Student: The site at issue, on the ABM domain-containing protein from Listeria grayi, poses a mixed chemical problem. Greasy side chains on its helices and strands sit among acids, bases and other polar groups, so a binder has to bury the first without stranding the second. The binder here is a nanobody, and both chains are numbered straight along the sequences shown, not by an antibody scheme.
Target: MDAVFGLLTNFHTKPEDQEKLAEILLRAAEALEDYQTCLQYQVILNANDREVVSVLEVWTDKGHHEASLENPATVEAINEARSLILSVERQKEFDFIGGKGI
Starting nanobody, the first parent sequence: QVQLVESGGGLVQAGASLRLSCAASGSLSTIRILVIGWYRQAPGKQRELVAAIVPGLDELNYADSVKGRFTISRDRAKNMVYLQMNSLKPEDTAVYYCNFFYARGSLYSMSWGQGTQVTVSS

Here is the predicted structure of the unmutated complex.
């Protein structure tokens, strides 16, 4: 059984910037559409917390995610988002071992 | 962890120049720097971006208010980041902060320095 790499990132922002940050991250997700090694890139809002935008990523392996950080589209999304992100907290890595949708 | 220490602030007259320095230390060999920035915060105002280096795009970005007067630069061998500030104006008065946005493996982090005060008198 070959596990795949998962990553959950919580980006903290000001409440008024939550939607702007989410839009930037959704464009980053679109740029990954042709990446066969990126299995999921999901932008998540918590209805009860206007100070967080979360991203769940699933990759065929951790090395491909690390390599994607050199991708100009990813770097440009980070550059665009940098002034909206106050901190990165409770980031977690996962092994996905099966289930529906992956 | 990446630790950042700013220096070079002070009190100067309008029209003068200052160079701010940011010394980076810690486990630097295991990170990928995504964005290096200088920010500033004046009393009663929100922190604002002044200048940035984006290594992955080979780009420099500047706030409109400082274009042509300020230059961000980096010495990778010394792990130093600089902000050259020329033709200083009273409105440049602020605490200046250095920031690294980086990845260690797959994990993102941000590090801020404690800041250095720049005061420009008329």
């Amino acid at each position: 059984m070959d596990a795949v790499f998962g990553l959950l990132t919580n980006f903290h922002t000001k409440p008024e910037d939550q939607e702007k940050l989410a839009e930037i991250l959704l464009r980053a997700a679109e740029a990954l559409e042709d990446y066969q090694t990126c299995l999921q890139y999901q932008v998540i809002l918590n209805a009860n917390d206007r100070e967080v935008v979360s991203v769940l990523e699933v990759w065929t392996d951790k090395g491909h995610h690390e390599a994607s950080l050199e991708n100009p589209a990813t770097v440009e999304a980070i550059n665009e988002a940098r002034s909206l992100i106050l901190s990165v907290e409770r980031q977690k890595e996962f092994d996905f071992i099966g289930g529906k949708g992956i | 962890q990446v630790q950042l220490v700013e220096s070079g602030g002070g009190l100067v007259q309008a029209g003068a120049s200052l160079r701010l320095s940011c010394a980076a230390s810690g486990s630097l060999s295991t990170i990928r720097i995504l964005v290096i920035g200088w920010y500033r915060q004046a009393p009663g105002k929100q922190r604002e971006l002044v200048a940035a280096i984006v290594p992955g795009l080979d780009e420099l970005n500047y706030a409109d208010s400082v274009k042509g007067r300020f230059t961000i630069s980096r010495d990778r061998a010394k792990n130093m980041v600089y902000l050259q500030m020329n033709s200083l104006k009273p409105e440049d008065t602020a605490v200046y902060y250095c920031n690294f946005f980086y990845a260690r493996g797959s994990l993102y982090s941000m590090s801020w320095g404690q800041g250095t005060q720049v005061t420009v008198s008329s």
How far can the effects of substitutions be trusted?

Tutor: Structures and outcomes alike are computed, not measured, and real binding may differ. Each mutant is compared with the current parent sequence, which changes only when a mutant is predicted to beat it.

Student: Start in CDR1. Does L to P at position 34 undermine what the parent sequence already does well against the target?

Tutor: Yes, it is predicted to undermine it severely; the mutant ranks far worse and the parent stays. In the parent, the binder's L34 rests against the target's I78. With proline the model finds no placement it trusts, so no new contacts can be read. A likely reason is the loss of leucine's larger, flexible greasy side chain beside I78.

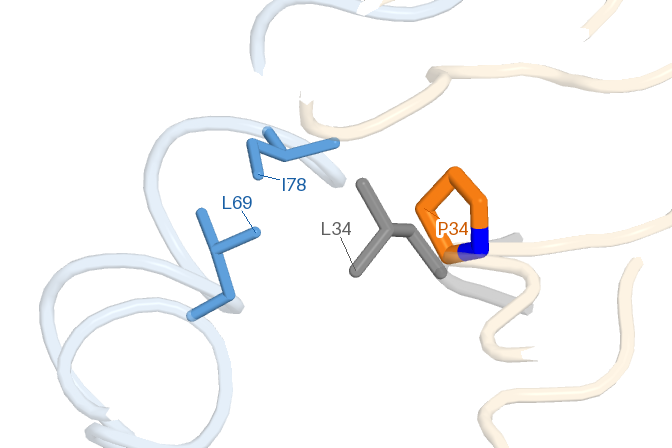
L to P at position 34, laid onto the earlier design's pose, with the old side chain gray, the new one orange and target residues L69 and I78 blue. The close-ups each come from a single predicted structure, whose polar contacts are dashed; the text follows the consensus of the predictions, so the two can differ.

Student: Now a double mutant: V to I at position 35 in CDR1, with S to E at position 106 in CDR3. Is the pair likely to hurt the interaction with the target?

Tutor: Yes, it likely hurts it; the pair is modelled as worse, and the parent is kept. Binder V35 lies against the target's R82, while S106 touches F5 and H65 and hydrogen-bonds to H65. The mutant's pose is too uncertain to show what replaces these contacts. Glutamate brings charge and bulk to a spot held by a small polar serine, which may matter, but the two substitutions can't be separated here.

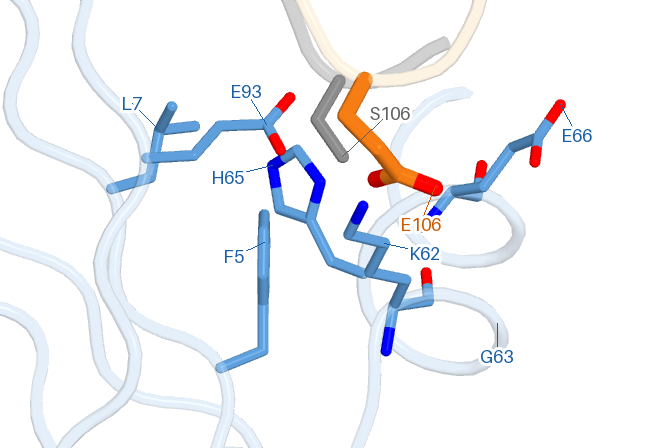
S to E at position 106, with target residues F5, L7, K62, G63, H65, E66 and E93.

Student: Another pair: R to N at position 32 in CDR1 and M to H at position 110 in CDR3. Rate it as a modification to the nanobody's binding.

Tutor: Harmful, most likely, and by a wide margin, so the parent stands. Binder R32 forms a salt bridge with the target's E70 and also lies along L69; M110 sits against I85. The model gives no dependable pose for the mutant. Asparagine has no charge to offer E70, and histidine is more polar than methionine beside I85. Either loss could be to blame, or both.

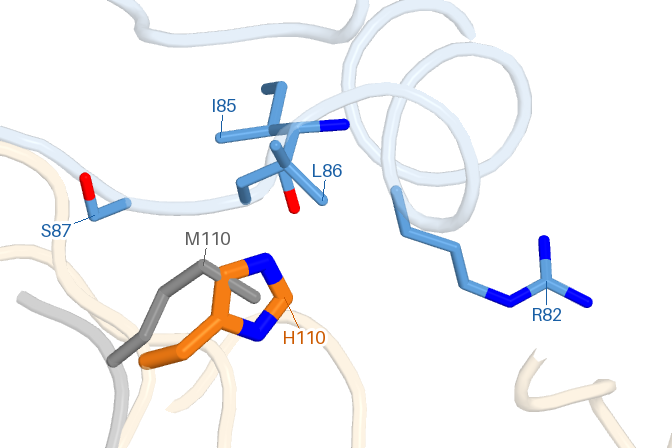
M to H at position 110, laid onto the earlier design's pose, with target residues R82, I85, L86 and S87.

Student: In CDR2, does N to H at position 61 undermine what the parent does well?

Tutor: No, it is expected to keep pace, at about the same rank, and the parent is retained. Asparagine hydrogen-bonds to the target's N79, and histidine does the same. Nearby, the binder's Q46 also comes to rest on K14. Both side chains are polar and can hydrogen-bond, which probably explains the even result.

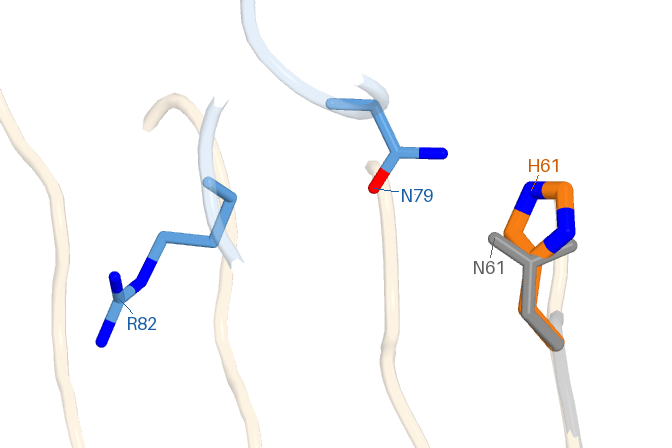
N to H at position 61, with target residues N79 and R82.

Student: What about F to H at position 101, in CDR3: is it likely to hurt the interaction?

Tutor: Yes, it likely hurts it badly; the mutant is predicted to be far worse and is dropped. The parent's F101 nestles against two greasy target residues, I78 and I85. No reliable pose emerges with histidine. It is still aromatic, but smaller and more polar, so it probably suits that greasy pair less well.

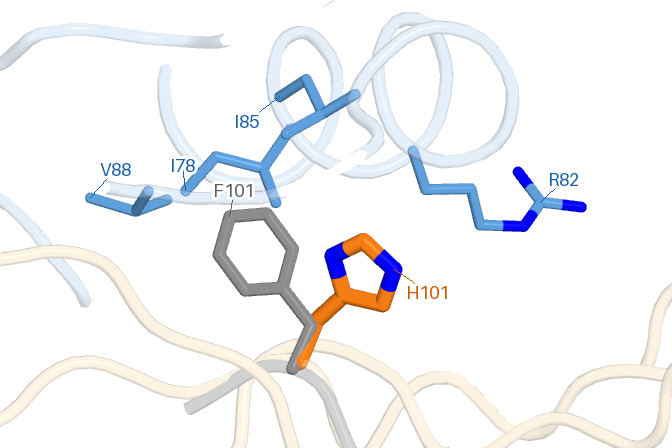
F to H at position 101, laid onto the earlier design's pose, with target residues I78, R82, I85 and V88.

Student: Next, L to H at position 57 in CDR2 together with L to Q at position 107 in CDR3. How would you rate that pair?

Tutor: Neutral, most likely; the computed rank is about the same, and the parent remains. Binder L57 touches the target's P72, V75 and E76, and histidine keeps the first two. L107 lies on Q91 and E93; glutamine stays on Q91 and adds hydrogen bonds to its backbone and to E93. Polar side chains seem tolerable at this pair of positions, though a small cost at one could hide a small gain at the other.

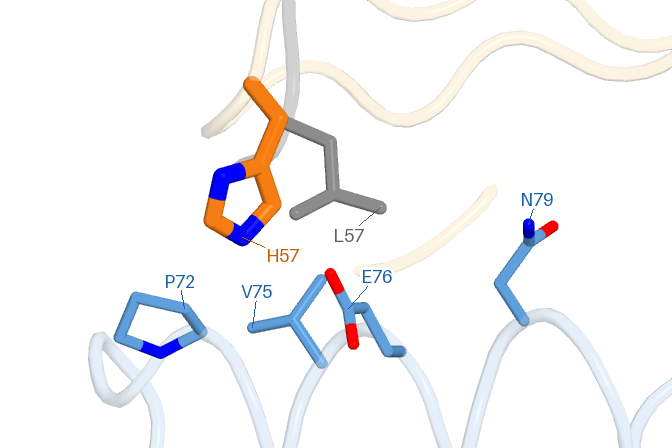
L to H at position 57, with target residues P72, V75, E76 and N79.

Student: Does L to I at position 57, on its own, undermine the parent's strengths?

Tutor: No, it is predicted to hold level, and the parent is unchanged. Isoleucine still meets the target's P72 and V75 and loses only the contact with E76. The two side chains are equally greasy and similar in size, so a small difference is unsurprising.

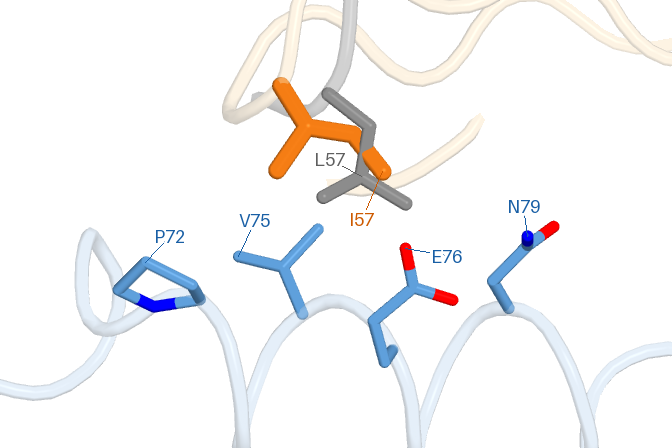
L to I at position 57, with target residues P72, V75, E76 and N79.

Student: Also in CDR2, is A to M at position 52 likely to hurt the interaction?

Tutor: No, the interaction probably stays the same, and the parent is kept. Alanine only grazes the target's R82, whereas methionine lies firmly against it. The binder's Y39 and N99 also reach R82 in the model, while L57 trades P72 for N79. The extra contacts bring no predicted gain, and the contact list doesn't say why.

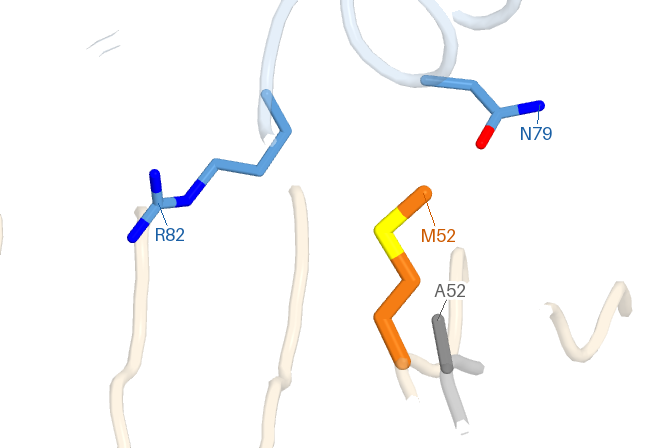
A to M at position 52, with target residues N79 and R82.

Student: Rate G to L at position 56, still in CDR2.

Tutor: Beneficial, most likely. The mutant is predicted to be better, so it becomes the new parent sequence. Glycine, with no side chain, makes only slight contact with the target's V75. Leucine covers both V75 and E70. Greasy contact with V75 is the likely source of the gain. Elsewhere, V35 now also touches N79, and Q46 touches K14.

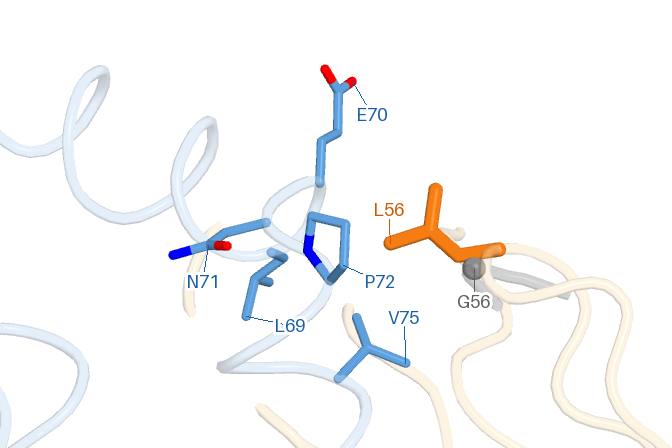
G to L at position 56, with target residues L69, E70, N71, P72 and V75.

Student: With L56 in place, does L to I at position 57 undermine the new parent?

Tutor: No, it should again keep pace, and the parent carries on unchanged. This time isoleucine keeps the target's P72 and E76 but gives up V75, and Q46 loses its contact with K14. As before, one greasy side chain replaces another of similar size, and the model barely distinguishes them.

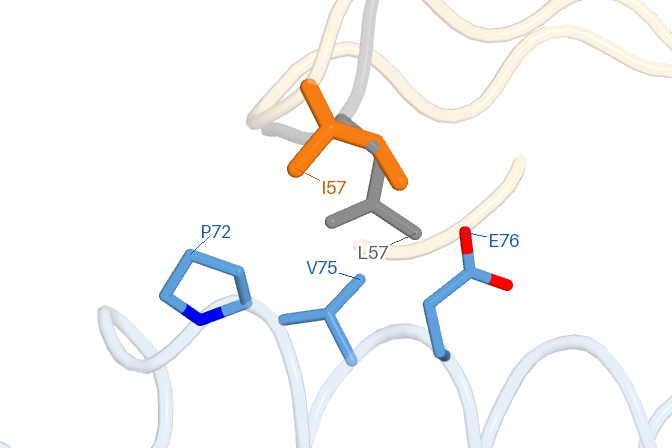
L to I at position 57, with target residues P72, V75 and E76.

Student: Now a pair: V to S at position 35 in CDR1 and Y to L at position 108 in CDR3. Is it likely to hurt the interaction?

Tutor: No, it should actually help; the pair is predicted to be better and becomes the parent. V35 had lain against the target's N79 and R82, while S35 hydrogen-bonds to R82. Y108 had touched L69 and Q91; L108 turns to F11 and V88, and its backbone keeps a hydrogen bond to Q91. Serine offers R82 a polar partner, and leucine suits greasy neighbors, but the gain can't be assigned to either one.

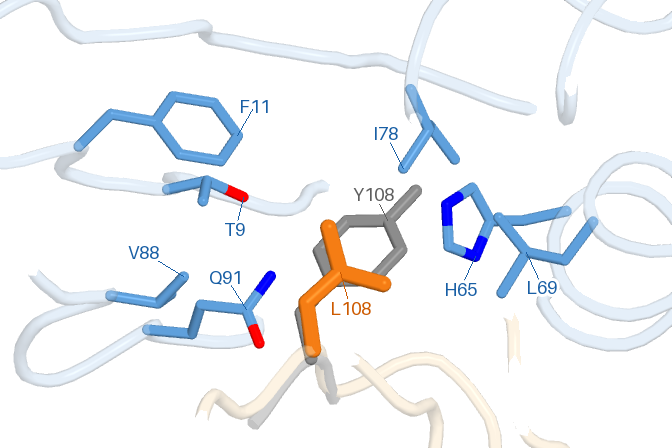
Y to L at position 108, with target residues T9, F11, H65, L69, I78, V88 and Q91.

Student: Back in CDR2, how does V to T at position 54 rate?

Tutor: Beneficial, most likely, and by a large margin; this mutant is the new parent. Valine only rests against the target's N79. Threonine keeps that contact and adds hydrogen bonds to N79 and R82, while binder N61 also bonds to R82. Some contacts are lost: R32 no longer lies against E70, nor Y39 against R82. Threonine is close to valine in size but carries a hydroxyl, which probably suits these polar residues better.

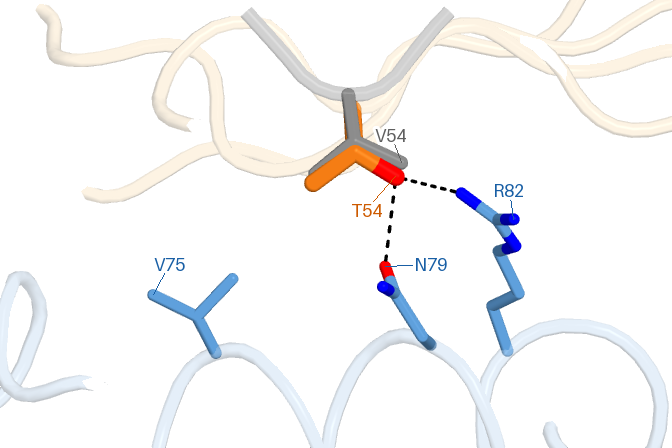
V to T at position 54, with target residues V75, N79 and R82.

Student: Does S to F at position 106, in CDR3, undermine that parent?

Tutor: Yes, it is predicted to undermine it; the mutant comes out worse, and the parent stays. S106 touches the target's F5, K62 and H65 and hydrogen-bonds to H65. Phenylalanine keeps all three contacts and adds L7 and E93, but loses the hydrogen bond. More contact is not better here, perhaps because a greasy ring can't replace that polar link.

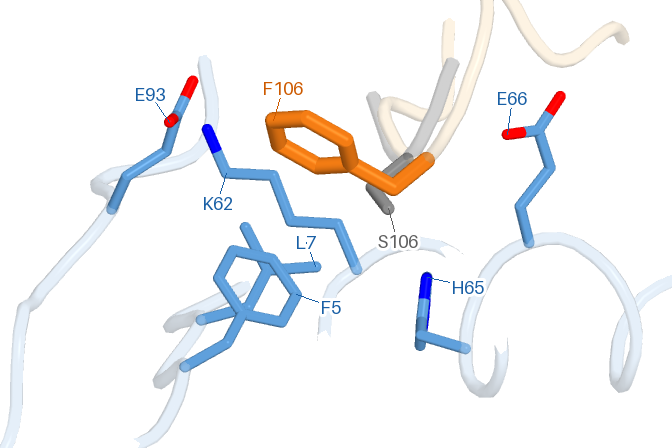
S to F at position 106, with target residues F5, L7, K62, H65, E66 and E93.

Student: L to H at position 57 came up earlier as half of a pair. Is it likely to hurt the interaction alone, in this parent?

Tutor: No, the interaction probably stays the same, and the parent is retained. L57 now touches only the target's V75, and histidine holds no steady contact at all. L56 also leaves V75, and T54 no longer rests on N79, though E59 gains a hydrogen bond to N79 and Y39 reaches S83. Position 57 seems to contribute little, so its chemistry matters little.

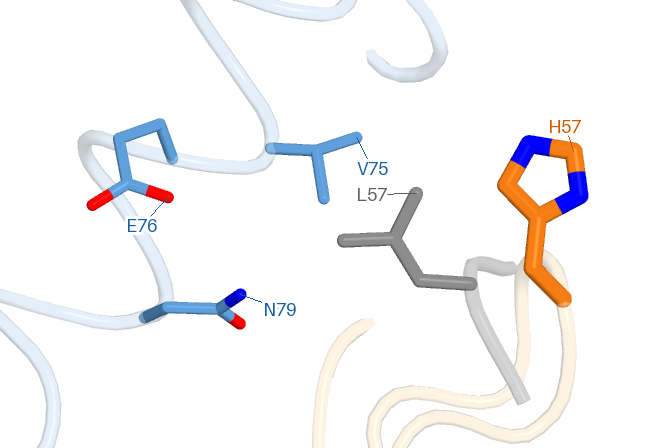
L to H at position 57, with target residues V75, E76 and N79.

Student: And S to W at position 35, in CDR1?

Tutor: Harmful, most likely, and strongly so: the mutant is modelled as far worse and is set aside. S35 hydrogen-bonds to the target's R82. Tryptophan instead spreads over I78, R82 and I85, while F101 loses I85 and L108 loses V88. The much larger side chain may displace these neighbors, though the contacts alone don't fully account for so large a drop.

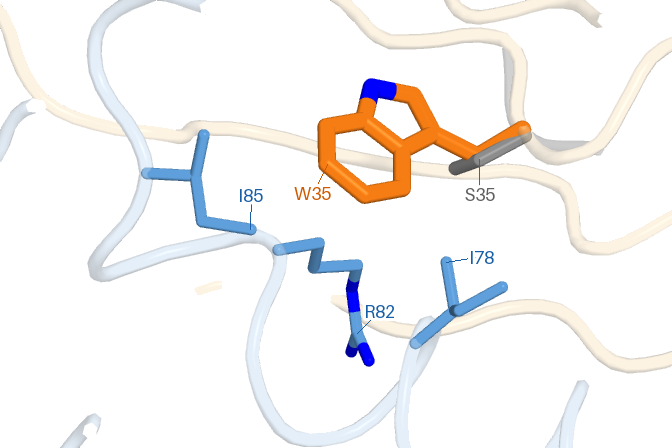
S to W at position 35, with target residues I78, R82 and I85.

Student: Does L to G at position 34 undermine the parent?

Tutor: Yes, very much so by prediction; it ranks far worse, and the parent is kept. L34 still rests on the target's I78, and the model offers no trustworthy pose for the glycine mutant. Glycine has no side chain to cover I78, which fits the earlier result with proline.

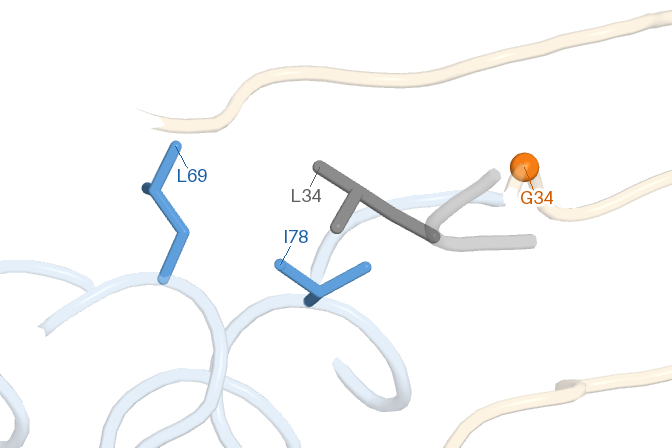
L to G at position 34, laid onto the earlier design's pose, with target residues L69 and I78.

Student: Which sequence stands as the overall best?

Tutor: The parent that gained T54. It carries four substitutions, V to S at 35, V to T at 54, G to L at 56 and Y to L at 108, and is predicted to be far better than the start.
Best design: QVQLVESGGGLVQAGASLRLSCAASGSLSTIRILSIGWYRQAPGKQRELVAAITPLLDELNYADSVKGRFTISRDRAKNMVYLQMNSLKPEDTAVYYCNFFYARGSLLSMSWGQGTQVTVSS

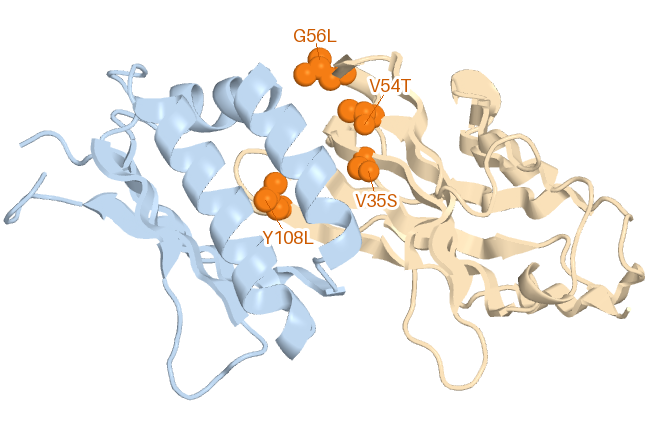
The whole final complex, with the target pale blue, the nanobody pale orange and the side chains that differ from the start shown as orange spheres.

Student: So what does this target want from a binder?

Tutor: The predictions favor greasy side chains over its greasy patches. Leucine at 34 covers I78, and both proline and glycine there look very damaging. Phenylalanine at 101 covers I78 and I85, and histidine is a poor stand-in. Leucine at 56 adds cover on V75.

Around N79, R82 and H65, they favor modest polar side chains. Threonine at 54 gives the largest single gain, bonding to N79 and R82. Serine at 106 bonds to H65, and phenylalanine there costs affinity in the model; glutamate is doubtful, since it was tried only alongside another change. Serine at 35 bonds to R82, and tryptophan there is best avoided. Whether serine at 35 or leucine at 108, which lies against F11, L69 and V88, drove their shared gain remains open.

Keeping arginine at 32, opposite E70, and methionine at 110, against I85, is prudent, since changing both together looks very harmful. Position 57 tolerates leucine, isoleucine or histidine, and 61 accepted histidine in the starting design, so neither is an obvious place to seek gains. Above all, avoid judging a substitution by contact count: methionine at 52, phenylalanine at 106 and tryptophan at 35 all add contacts without any predicted benefit.